# Changes to a minibinder against a bacterial 4Fe-4S dicluster protein

The target is a bacterial 4Fe-4S dicluster domain-containing protein, or possibly one domain of it. Its site combines short helices with loops rich in cysteine and glycine.

Target sequence: MEKAKPNTQRCKGCYYCVKACPKEAISISKEFNSKGYAVIKVDEEKCVGCGVCYTVCPDYVFELA

Starting minibinder, 85 residues: SKRRIMARHYLEVRDNYVNDDDPKTAEIAVDILVDTIVKELGGDYDVKKIKKEGKKAVRKAVKDGLTAKEAFAFGFLAIFRLIAQ

Here is the predicted structure of the unmutated complex.
Amino acid sequence: MEKAKPNTQRCKGCYYCVKACPKEAISISKEFNSKGYAVIKVDEEKCVGCGVCYTVCPDYVFELA
Amino acid sequence: SKRRIMARHYLEVRDNYVNDDDPKTAEIAVDILVDTIVKELGGDYDVKKIKKEGKKAVRKAVKDGLTAKEAFAFGFLAIFRLIAQ
């Protein structure tokens, strides 16, 4: 599985991915998208490519295929 | 939604049953996770197959040196693909 690469414009700040990441590789950034949500960021050095962020995100911030 | 239901159960089962000090807990947690998801969703699912694929993914991740919680995350991905695809 590839490292997580978020489309942050889709982020609506539910932050399930932050909670779900087993490596704590995902955090809330200080950047906001055009809709006003504080977007997440991914530490690629910590990410193990498990894809759990994809499964839990209701807004398709992460892609699996 | 199905994704939200599955995500909530994943987090609860991980936090209550998966212990990095005991990698076997990740496989046991697969059984619990599948049962709780299927019970809430209420469909006809091949529970045996879903558990088998979830445990297979967990065992591979443990063999590759990942922690129990990391391995459980891979198990959840396998379960998700079979239920929510």
């Amino acid at each position: 599985m590839e490292k997580a690469k978020p489309n942050t414009q889709r982020c609506k700040g539910c932050y399930y991915c932050v909670k779900a990441c087993p490596k704590e590789a995902i955090s809330i950034s200080k950047e906001f998208n055009s809709k006003g949500y504080a977007v997440i960021k991914v530490d690629e050095e910590k990410c193990v490519g498990c894809g759990v962020c994809y499964t839990v995100c209701p807004d398709y911030v992460f892609e699996l295929a | 939604s199905k994704r939200r239901i599955m995500a909530r159960h994943y987090l609860e089962v991980r936090d209550n049953y998966v212990n990095d000090d005991d990698p076997k807990t990740a496989e046991i947690a697969v059984d619990i996770l599948v049962d709780t998801i299927v019970k809430e969703l209420g469909g006809d699912y091949d529970v045996k197959k879903i558990k088998k694929e979830g445990k297979k993914a967990v065992r591979k991740a443990v063999k590759d040196g990942l922690t129990a919680k990391e391995a459980f995350a891979f198990g959840f991905l396998a379960i998700f693909r079979l239920i929510a695809q």

All structures here are modeled, so every binding effect is a prediction rather than a measurement. Each trial makes one change to the best design so far, called the reference, and is compared with it.

## Trial 1: leucine 11 to valine

Leu11 sits in helix 1 of the starting binder, which cannot be placed reliably on the target. With valine here, the predicted association seems to deteriorate. The variant's placement is also uncertain, so no contact explains the result. Leu11 stays.

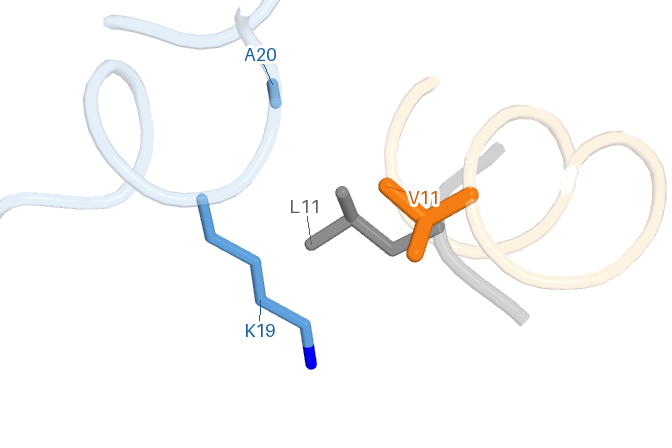
Leucine 11 to valine near target Lys19 and Ala20, with the old side chain gray, the new one orange and target residues blue. The close-ups each come from a single predicted structure, whose polar contacts are dashed; some don't hold up in repeat predictions, and the text doesn't count them.

## Trial 2: phenylalanine 74 to valine

Phe74 lies in binder helix 4 and has no assignable partners yet. When valine replaces it, predicted affinity falls. Neither design settles into a dependable binding arrangement, leaving the cause open. Phe74 stays.

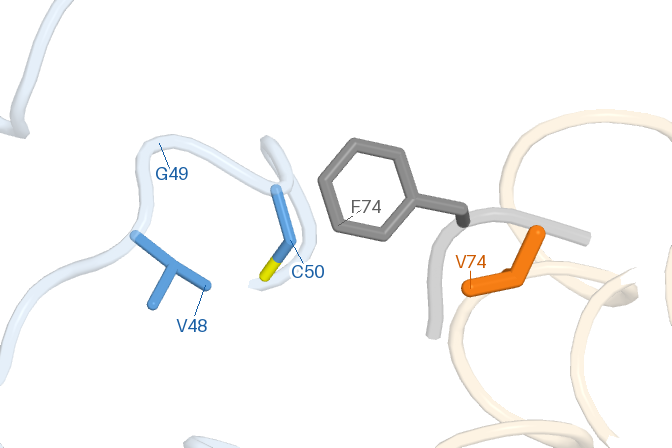
Phenylalanine 74 to valine beside target Val48, Gly49 and Cys50.

## Trial 3: tyrosine 10 to lysine

The contacts of Tyr10, in binder helix 1, are likewise undefined. The lysine form is predicted to grip the target less tightly. It trades an aromatic ring for a flexible, charged chain, but the structures are too uncertain to show why that matters. The reference is unchanged.

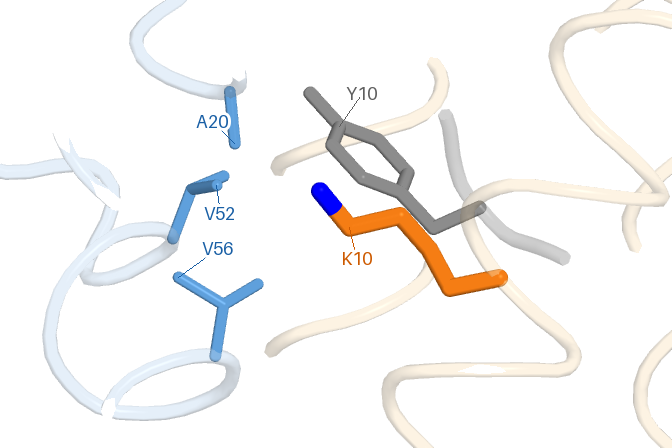
Tyrosine 10 to lysine with target Ala20, Val52 and Val56.

## Trial 4: leucine 77 to threonine

Leu77 belongs to binder helix 4, again without reliable contacts. The threonine variant shows improved predicted binding and becomes the reference.

The binder now has a defined position, with Thr77 hydrogen bonding to the backbone of target Cys50 and resting against target Leu64. A small side chain bearing a hydroxyl probably suits this loop's exposed backbone better than bulky, nonpolar leucine.

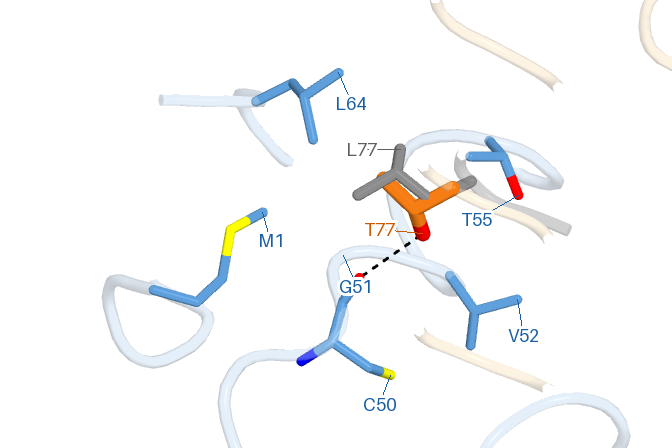
Leucine 77 to threonine with target Cys50, Gly51, Val52 and Leu64.

## Trial 5: arginine 3 to histidine

Arg3, in binder helix 1, hydrogen bonds to the target backbone at Tyr54 and Thr55 and leans on Tyr60. With histidine, the interface is expected to become weaker.

His3 keeps only the bond to Thr55, and binder Thr77 loses touch with target Leu64. In this arrangement, the shorter side chain apparently cannot span the same surface. Arg3 stays.

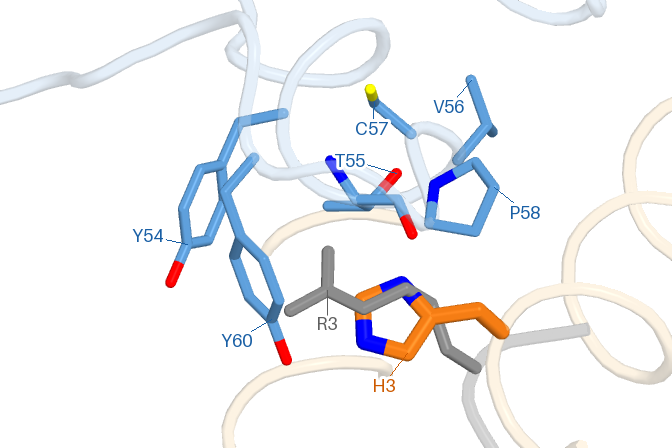
Arginine 3 to histidine near target Tyr54, Thr55 and Tyr60.

## Trial 6: phenylalanine 74 to tyrosine

Binder Phe74 now lies against target Met1, Val48, Gly49 and Cys50. In the tyrosine variant, modeled recognition of the target is poorer. The binder can no longer be placed reliably, so a cost for burying the added hydroxyl is only a guess. The change is dropped.

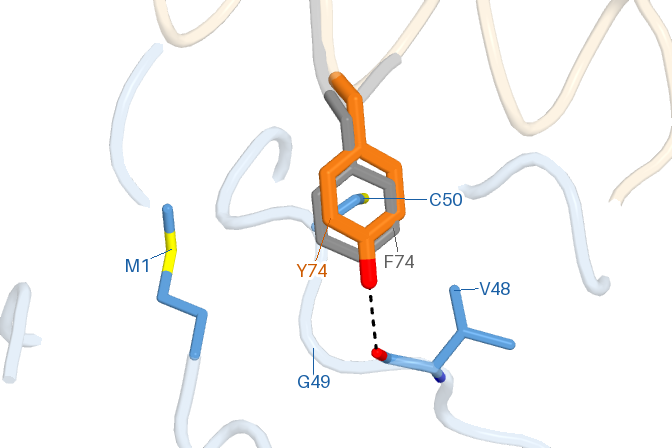
Phenylalanine 74 to tyrosine with target Met1, Val48, Gly49 and Cys50.

## Trial 7: leucine 11 to tyrosine

Binder Leu11 touches Tyr16, Lys19 and Ala20 on a target helix. With tyrosine, the predicted association improves greatly, and the change joins Thr77 in the reference.

Tyr11 still meets Lys19 and Ala20 and hydrogen bonds to the Tyr16 backbone. Binder Tyr10 gains packing and a backbone hydrogen bond at target Ala20, while binder Arg14 bonds to the backbone of target Lys19. Tyrosine's reach and hydroxyl, which leucine and valine lack, may seat this whole stretch of helix.

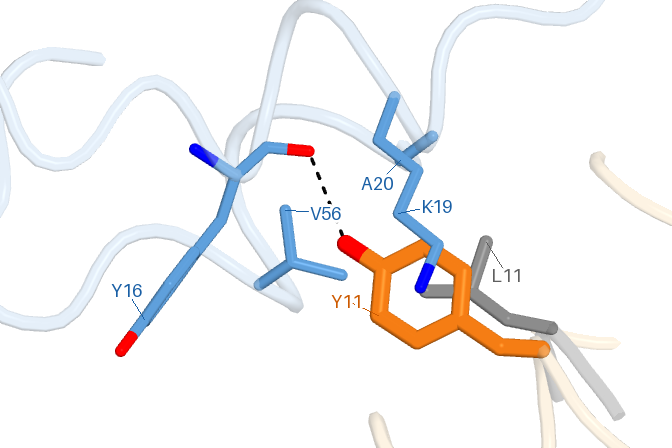
Leucine 11 to tyrosine beside target Tyr16, Lys19 and Ala20.

## Trial 8: arginine 3 to histidine

In this reference, binder Arg3 bonds to the target backbone at Tyr54, Thr55 and Cys57 and touches Thr55 and Tyr60. The histidine form is predicted to grip far less tightly. His3 bonds and packs only at Thr55, and that narrower footprint probably explains the loss. Arg3 stays.

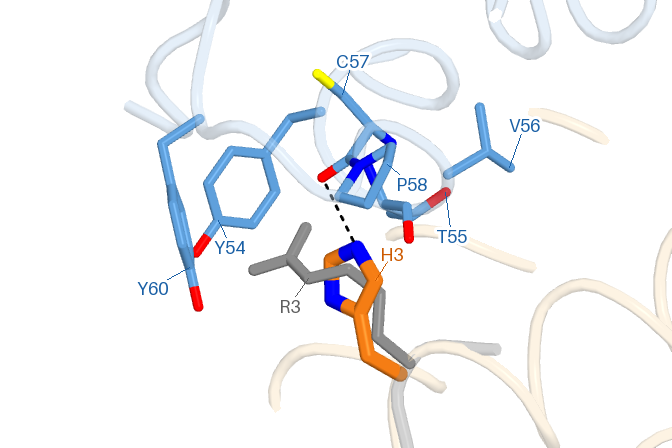
Arginine 3 to histidine with target Tyr54, Thr55, Cys57 and Tyr60.

## Trial 9: phenylalanine 76 to valine

Phe76, in binder helix 4, contacts target Val52 and Thr55. When valine takes its place, predicted affinity rises, and the change is carried forward.

Val76 touches only Val52, but binder Thr77 gains a hydrogen bond to the backbone of target Gly51. Binder Arg3 leaves target Thr55 and engages Tyr54 more fully. Removing the ring may let both binder helices settle differently on the target.

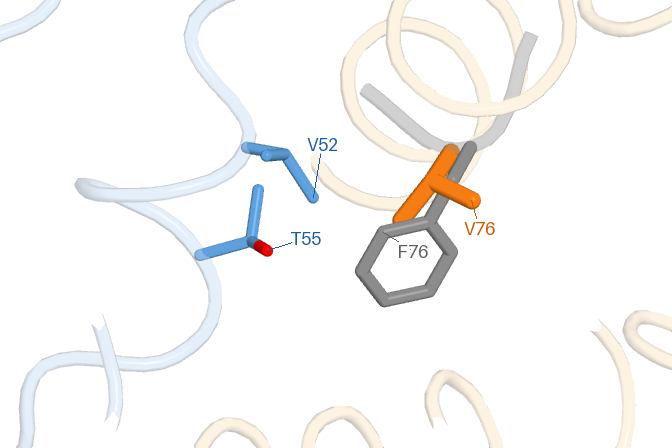
Phenylalanine 76 to valine beside target Val52 and Thr55.

## Trial 10: tyrosine 10 to glutamine

Binder Tyr10 bonds to the backbone of target Ala20 and covers Ala20 and Val52. The glutamine variant shows reduced predicted binding. Gln10 hydrogen bonds to target Thr55 instead, which seems a poor exchange for a ring that shields a nonpolar patch while also reaching backbone. Tyr10 stays.

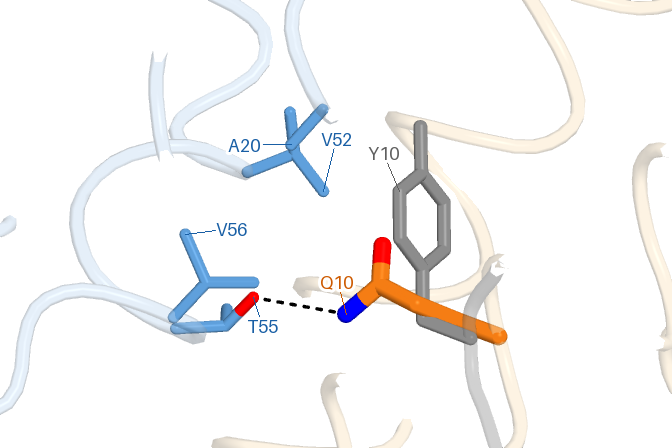
Tyrosine 10 to glutamine with target Ala20, Val52 and Thr55.

## Trial 11: glutamate 70 to tryptophan

Glu70, in binder helix 4, lies against target Pro22 and Lys23 and forms a salt bridge with that lysine. With tryptophan, the interface is expected to become much weaker. No dependable placement remains. Lost charge pairing and added bulk are both plausible causes, and this trial cannot separate them. Glu70 stays.

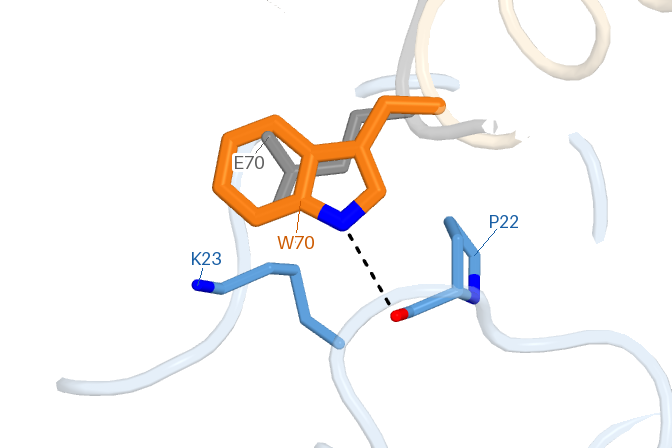
Glutamate 70 to tryptophan near target Pro22 and Lys23.

## Trial 12: threonine 77 to lysine

Binder Thr77 now hydrogen bonds to the target backbone at Cys50, Gly51 and Val52 and touches Gly51 and Leu64. In the lysine variant, modeled recognition is far poorer.

Lys77 bonds to the backbone of target Gly49 and contacts Cys50 and Leu64. Despite some gains elsewhere, binder Arg3, Val76 and Phe80 lose contacts with target Cys57, Val52 and Thr55, respectively. The long chain likely displaces helix 4. Thr77 stays.

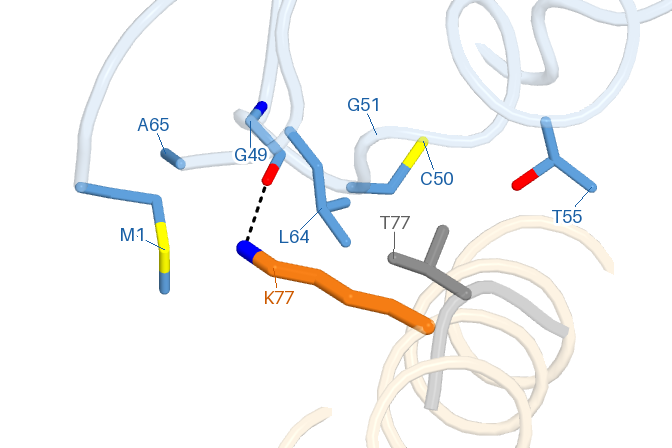
Threonine 77 to lysine with target Gly49, Cys50, Gly51 and Leu64.

## Trial 13: threonine 77 to isoleucine

Isoleucine shares the branching of binder Thr77 but lacks the hydroxyl facing the target backbone. With this change, the predicted association deteriorates sharply.

Ile77 contacts only target Leu64. Binder Val76 loses target Val52, although binder Tyr11 gains target Val56. Branching alone appears insufficient, and both the missing hydrogen bonds and the extra bulk may contribute. The reference is unchanged.

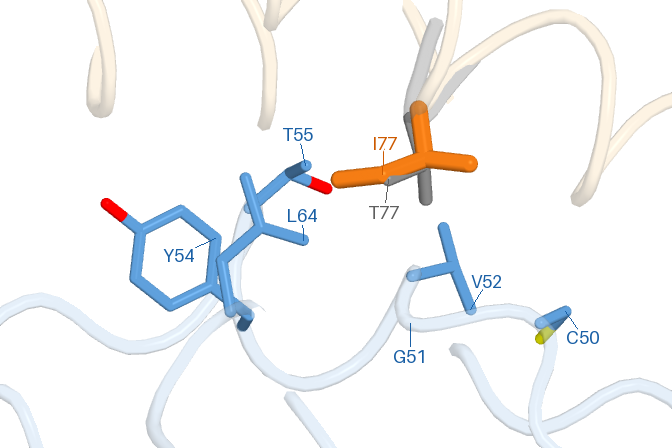
Threonine 77 to isoleucine with target Cys50, Gly51, Val52 and Leu64.

## Trial 14: threonine 77 to arginine

This change puts a long, charged donor where binder Thr77 meets the backbone around target Gly51. When arginine goes in, predicted affinity falls steeply.

Arg77 touches target Leu64 and bonds to the Ala65 backbone. Binder Val76 again loses target Val52, and binder Arg3 loses its bond to target Cys57, despite added packing along helix 1. As with lysine, the donor seems to extend too far to replace threonine's bonds. Thr77 stays.

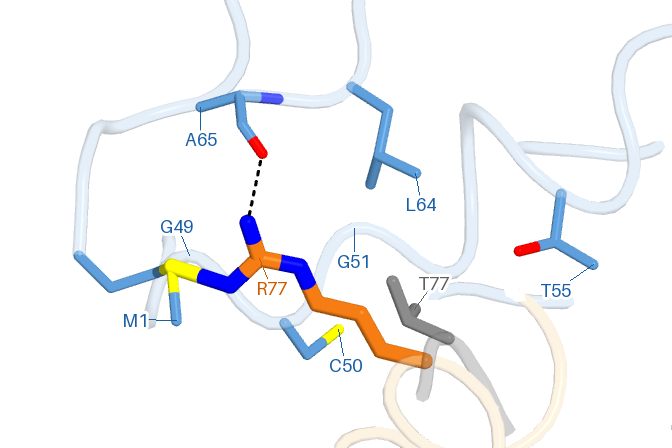
Threonine 77 to arginine with target Cys50, Gly51, Leu64 and Ala65.

## Trial 15: arginine 3 to histidine

Binder Arg3 currently bonds to target Tyr54, at both side chain and backbone, and to the Cys57 backbone, while touching Tyr54 and Tyr60. The histidine form is predicted to grip more tightly and becomes the reference.

His3 keeps the Tyr54 backbone bond and nestles among target Tyr54, Thr55, Cys57, Pro58 and Tyr60. Binder Arg4, Met6 and Ala7 gain contacts with target Pro58, Thr55 and Tyr16, respectively. This same change loses in trials 5 and 8, and only Val76 distinguishes the present background from that of trial 8. The smaller residue there probably permits a seating in which histidine fits.

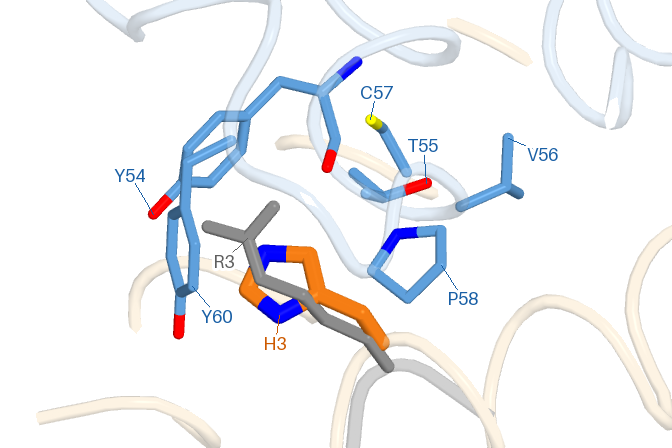
Arginine 3 to histidine with target Tyr54, Thr55, Cys57, Pro58 and Tyr60.

## Trial 16: phenylalanine 74 to tyrosine

Binder Phe74 still covers target Met1, Val48, Gly49 and Cys50. The tyrosine variant shows reduced predicted binding. Tyr74 keeps the other contacts but exchanges packing against Val48 for a hydrogen bond to its backbone. That bond may not repay the cost of removing water from the hydroxyl. Phe74 stays.

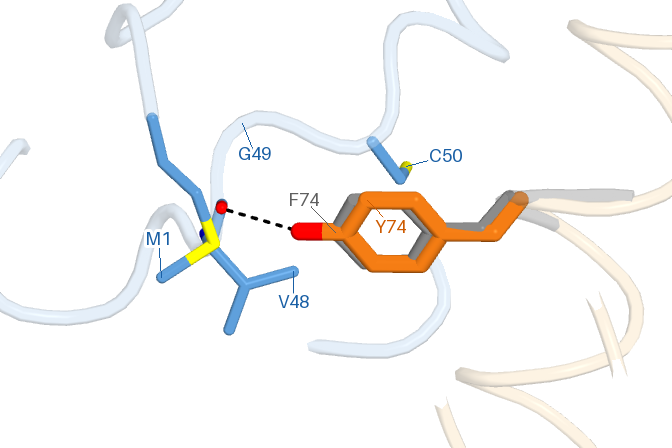
Phenylalanine 74 to tyrosine beside target Met1, Val48, Gly49 and Cys50.

## Trial 17: histidine 3 to leucine

Binder His3 bonds to the backbone of target Tyr54 and contacts the stretch running to Tyr60. With leucine, the interface is expected to become far weaker.

Leu3 touches only target Val56 and Pro58. Binder Arg4 switches from target Pro58 to Tyr16, and binder Met6 and Tyr11 lose packing. A flat ring capable of hydrogen bonding seems to position helix 1 in a way leucine cannot. His3 stays.

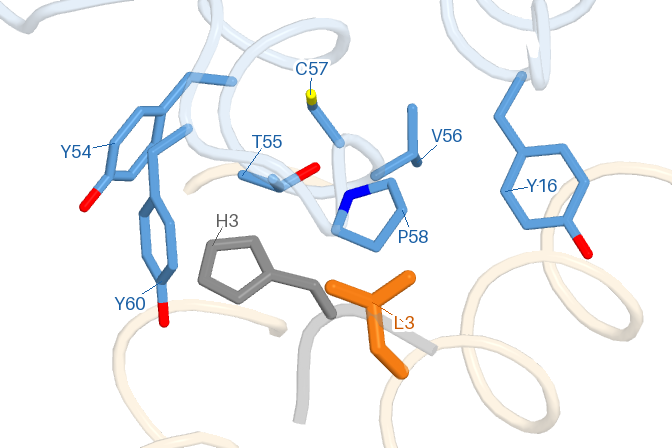
Histidine 3 to leucine with target Tyr54, Val56, Pro58 and Tyr60.

## Trial 18: phenylalanine 80 to histidine

Phe80, in binder helix 4, rests against target Tyr54 and Thr55. In the histidine variant, modeled recognition is poorer. His80 has the same partners, so the contacts do not explain the loss, though a smaller, more polar ring may bury them less favorably. Phe80 stays.

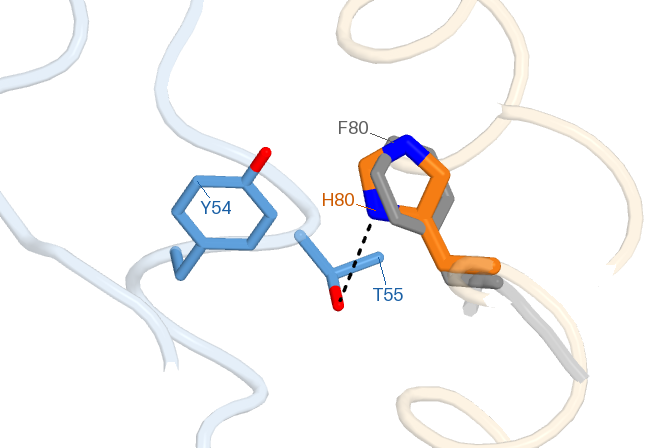
Phenylalanine 80 to histidine beside target Tyr54 and Thr55.

## Trial 19: arginine 81 to tyrosine

Arg81, in binder helix 4, lies along target Leu64. With tyrosine, the predicted association seems to deteriorate. Tyr81 only grazes Leu64, and binder Thr77 loses its contact with that leucine. A rigid ring may follow this surface less well than arginine's flexible chain. Arg81 stays.

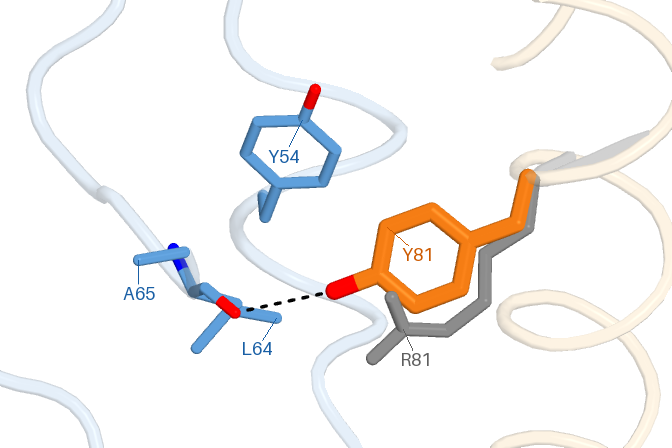
Arginine 81 to tyrosine near target Tyr54, Leu64 and Ala65.

## The resulting design

The best design comes from trial 15 and carries arginine 3 to histidine, leucine 11 to tyrosine, phenylalanine 76 to valine and leucine 77 to threonine. Its predicted binding is far better than that of the start, and its interface is modeled with confidence.

Final sequence: SKHRIMARHYYEVRDNYVNDDDPKTAEIAVDILVDTIVKELGGDYDVKKIKKEGKKAVRKAVKDGLTAKEAFAFGVTAIFRLIAQ

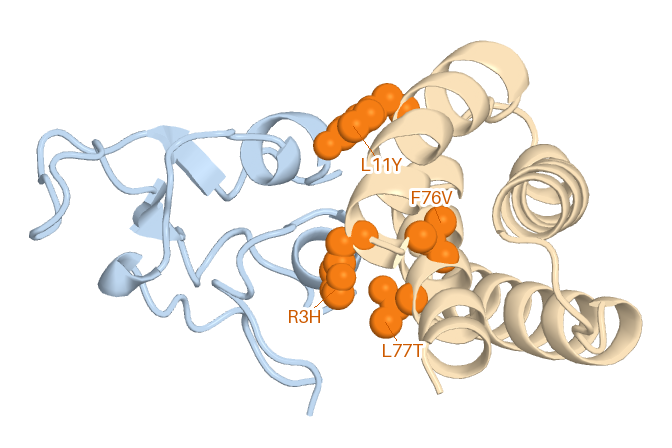
The whole final complex, with the target pale blue, the binder pale orange and side chains that differ from the start as orange spheres.

## What this target wants from a binder

The predictions favor two helices that combine close packing with hydrogen bonds to the target's backbone. On binder helix 4, they favor a small hydroxyl-bearing residue, Thr77, against target Cys50, Gly51 and Val52, with compact Val76 beside it. Nonpolar rings suit binder positions 74 and 80, acidic Glu70 pairs with target Lys23, and flexible Arg81 follows target Leu64.

On binder helix 1, they favor tyrosines at 10 and 11, which cover the target helix and reach its backbone at Ala20 and Tyr16. Histidine is preferred at position 3 only once Val76 is present, so a rejected change can merit another trial after the interface shifts.

The predictions disfavor long charged or larger nonpolar side chains at binder position 77, leucine at 3, aliphatic residues at 11, and flexible polar chains at 10. They also argue against tryptophan at 70, valine or tyrosine at 74, histidine at 80 and tyrosine at 81. At positions 10 and 74, a new hydrogen bond bought at the expense of existing packing is a poor trade in the models.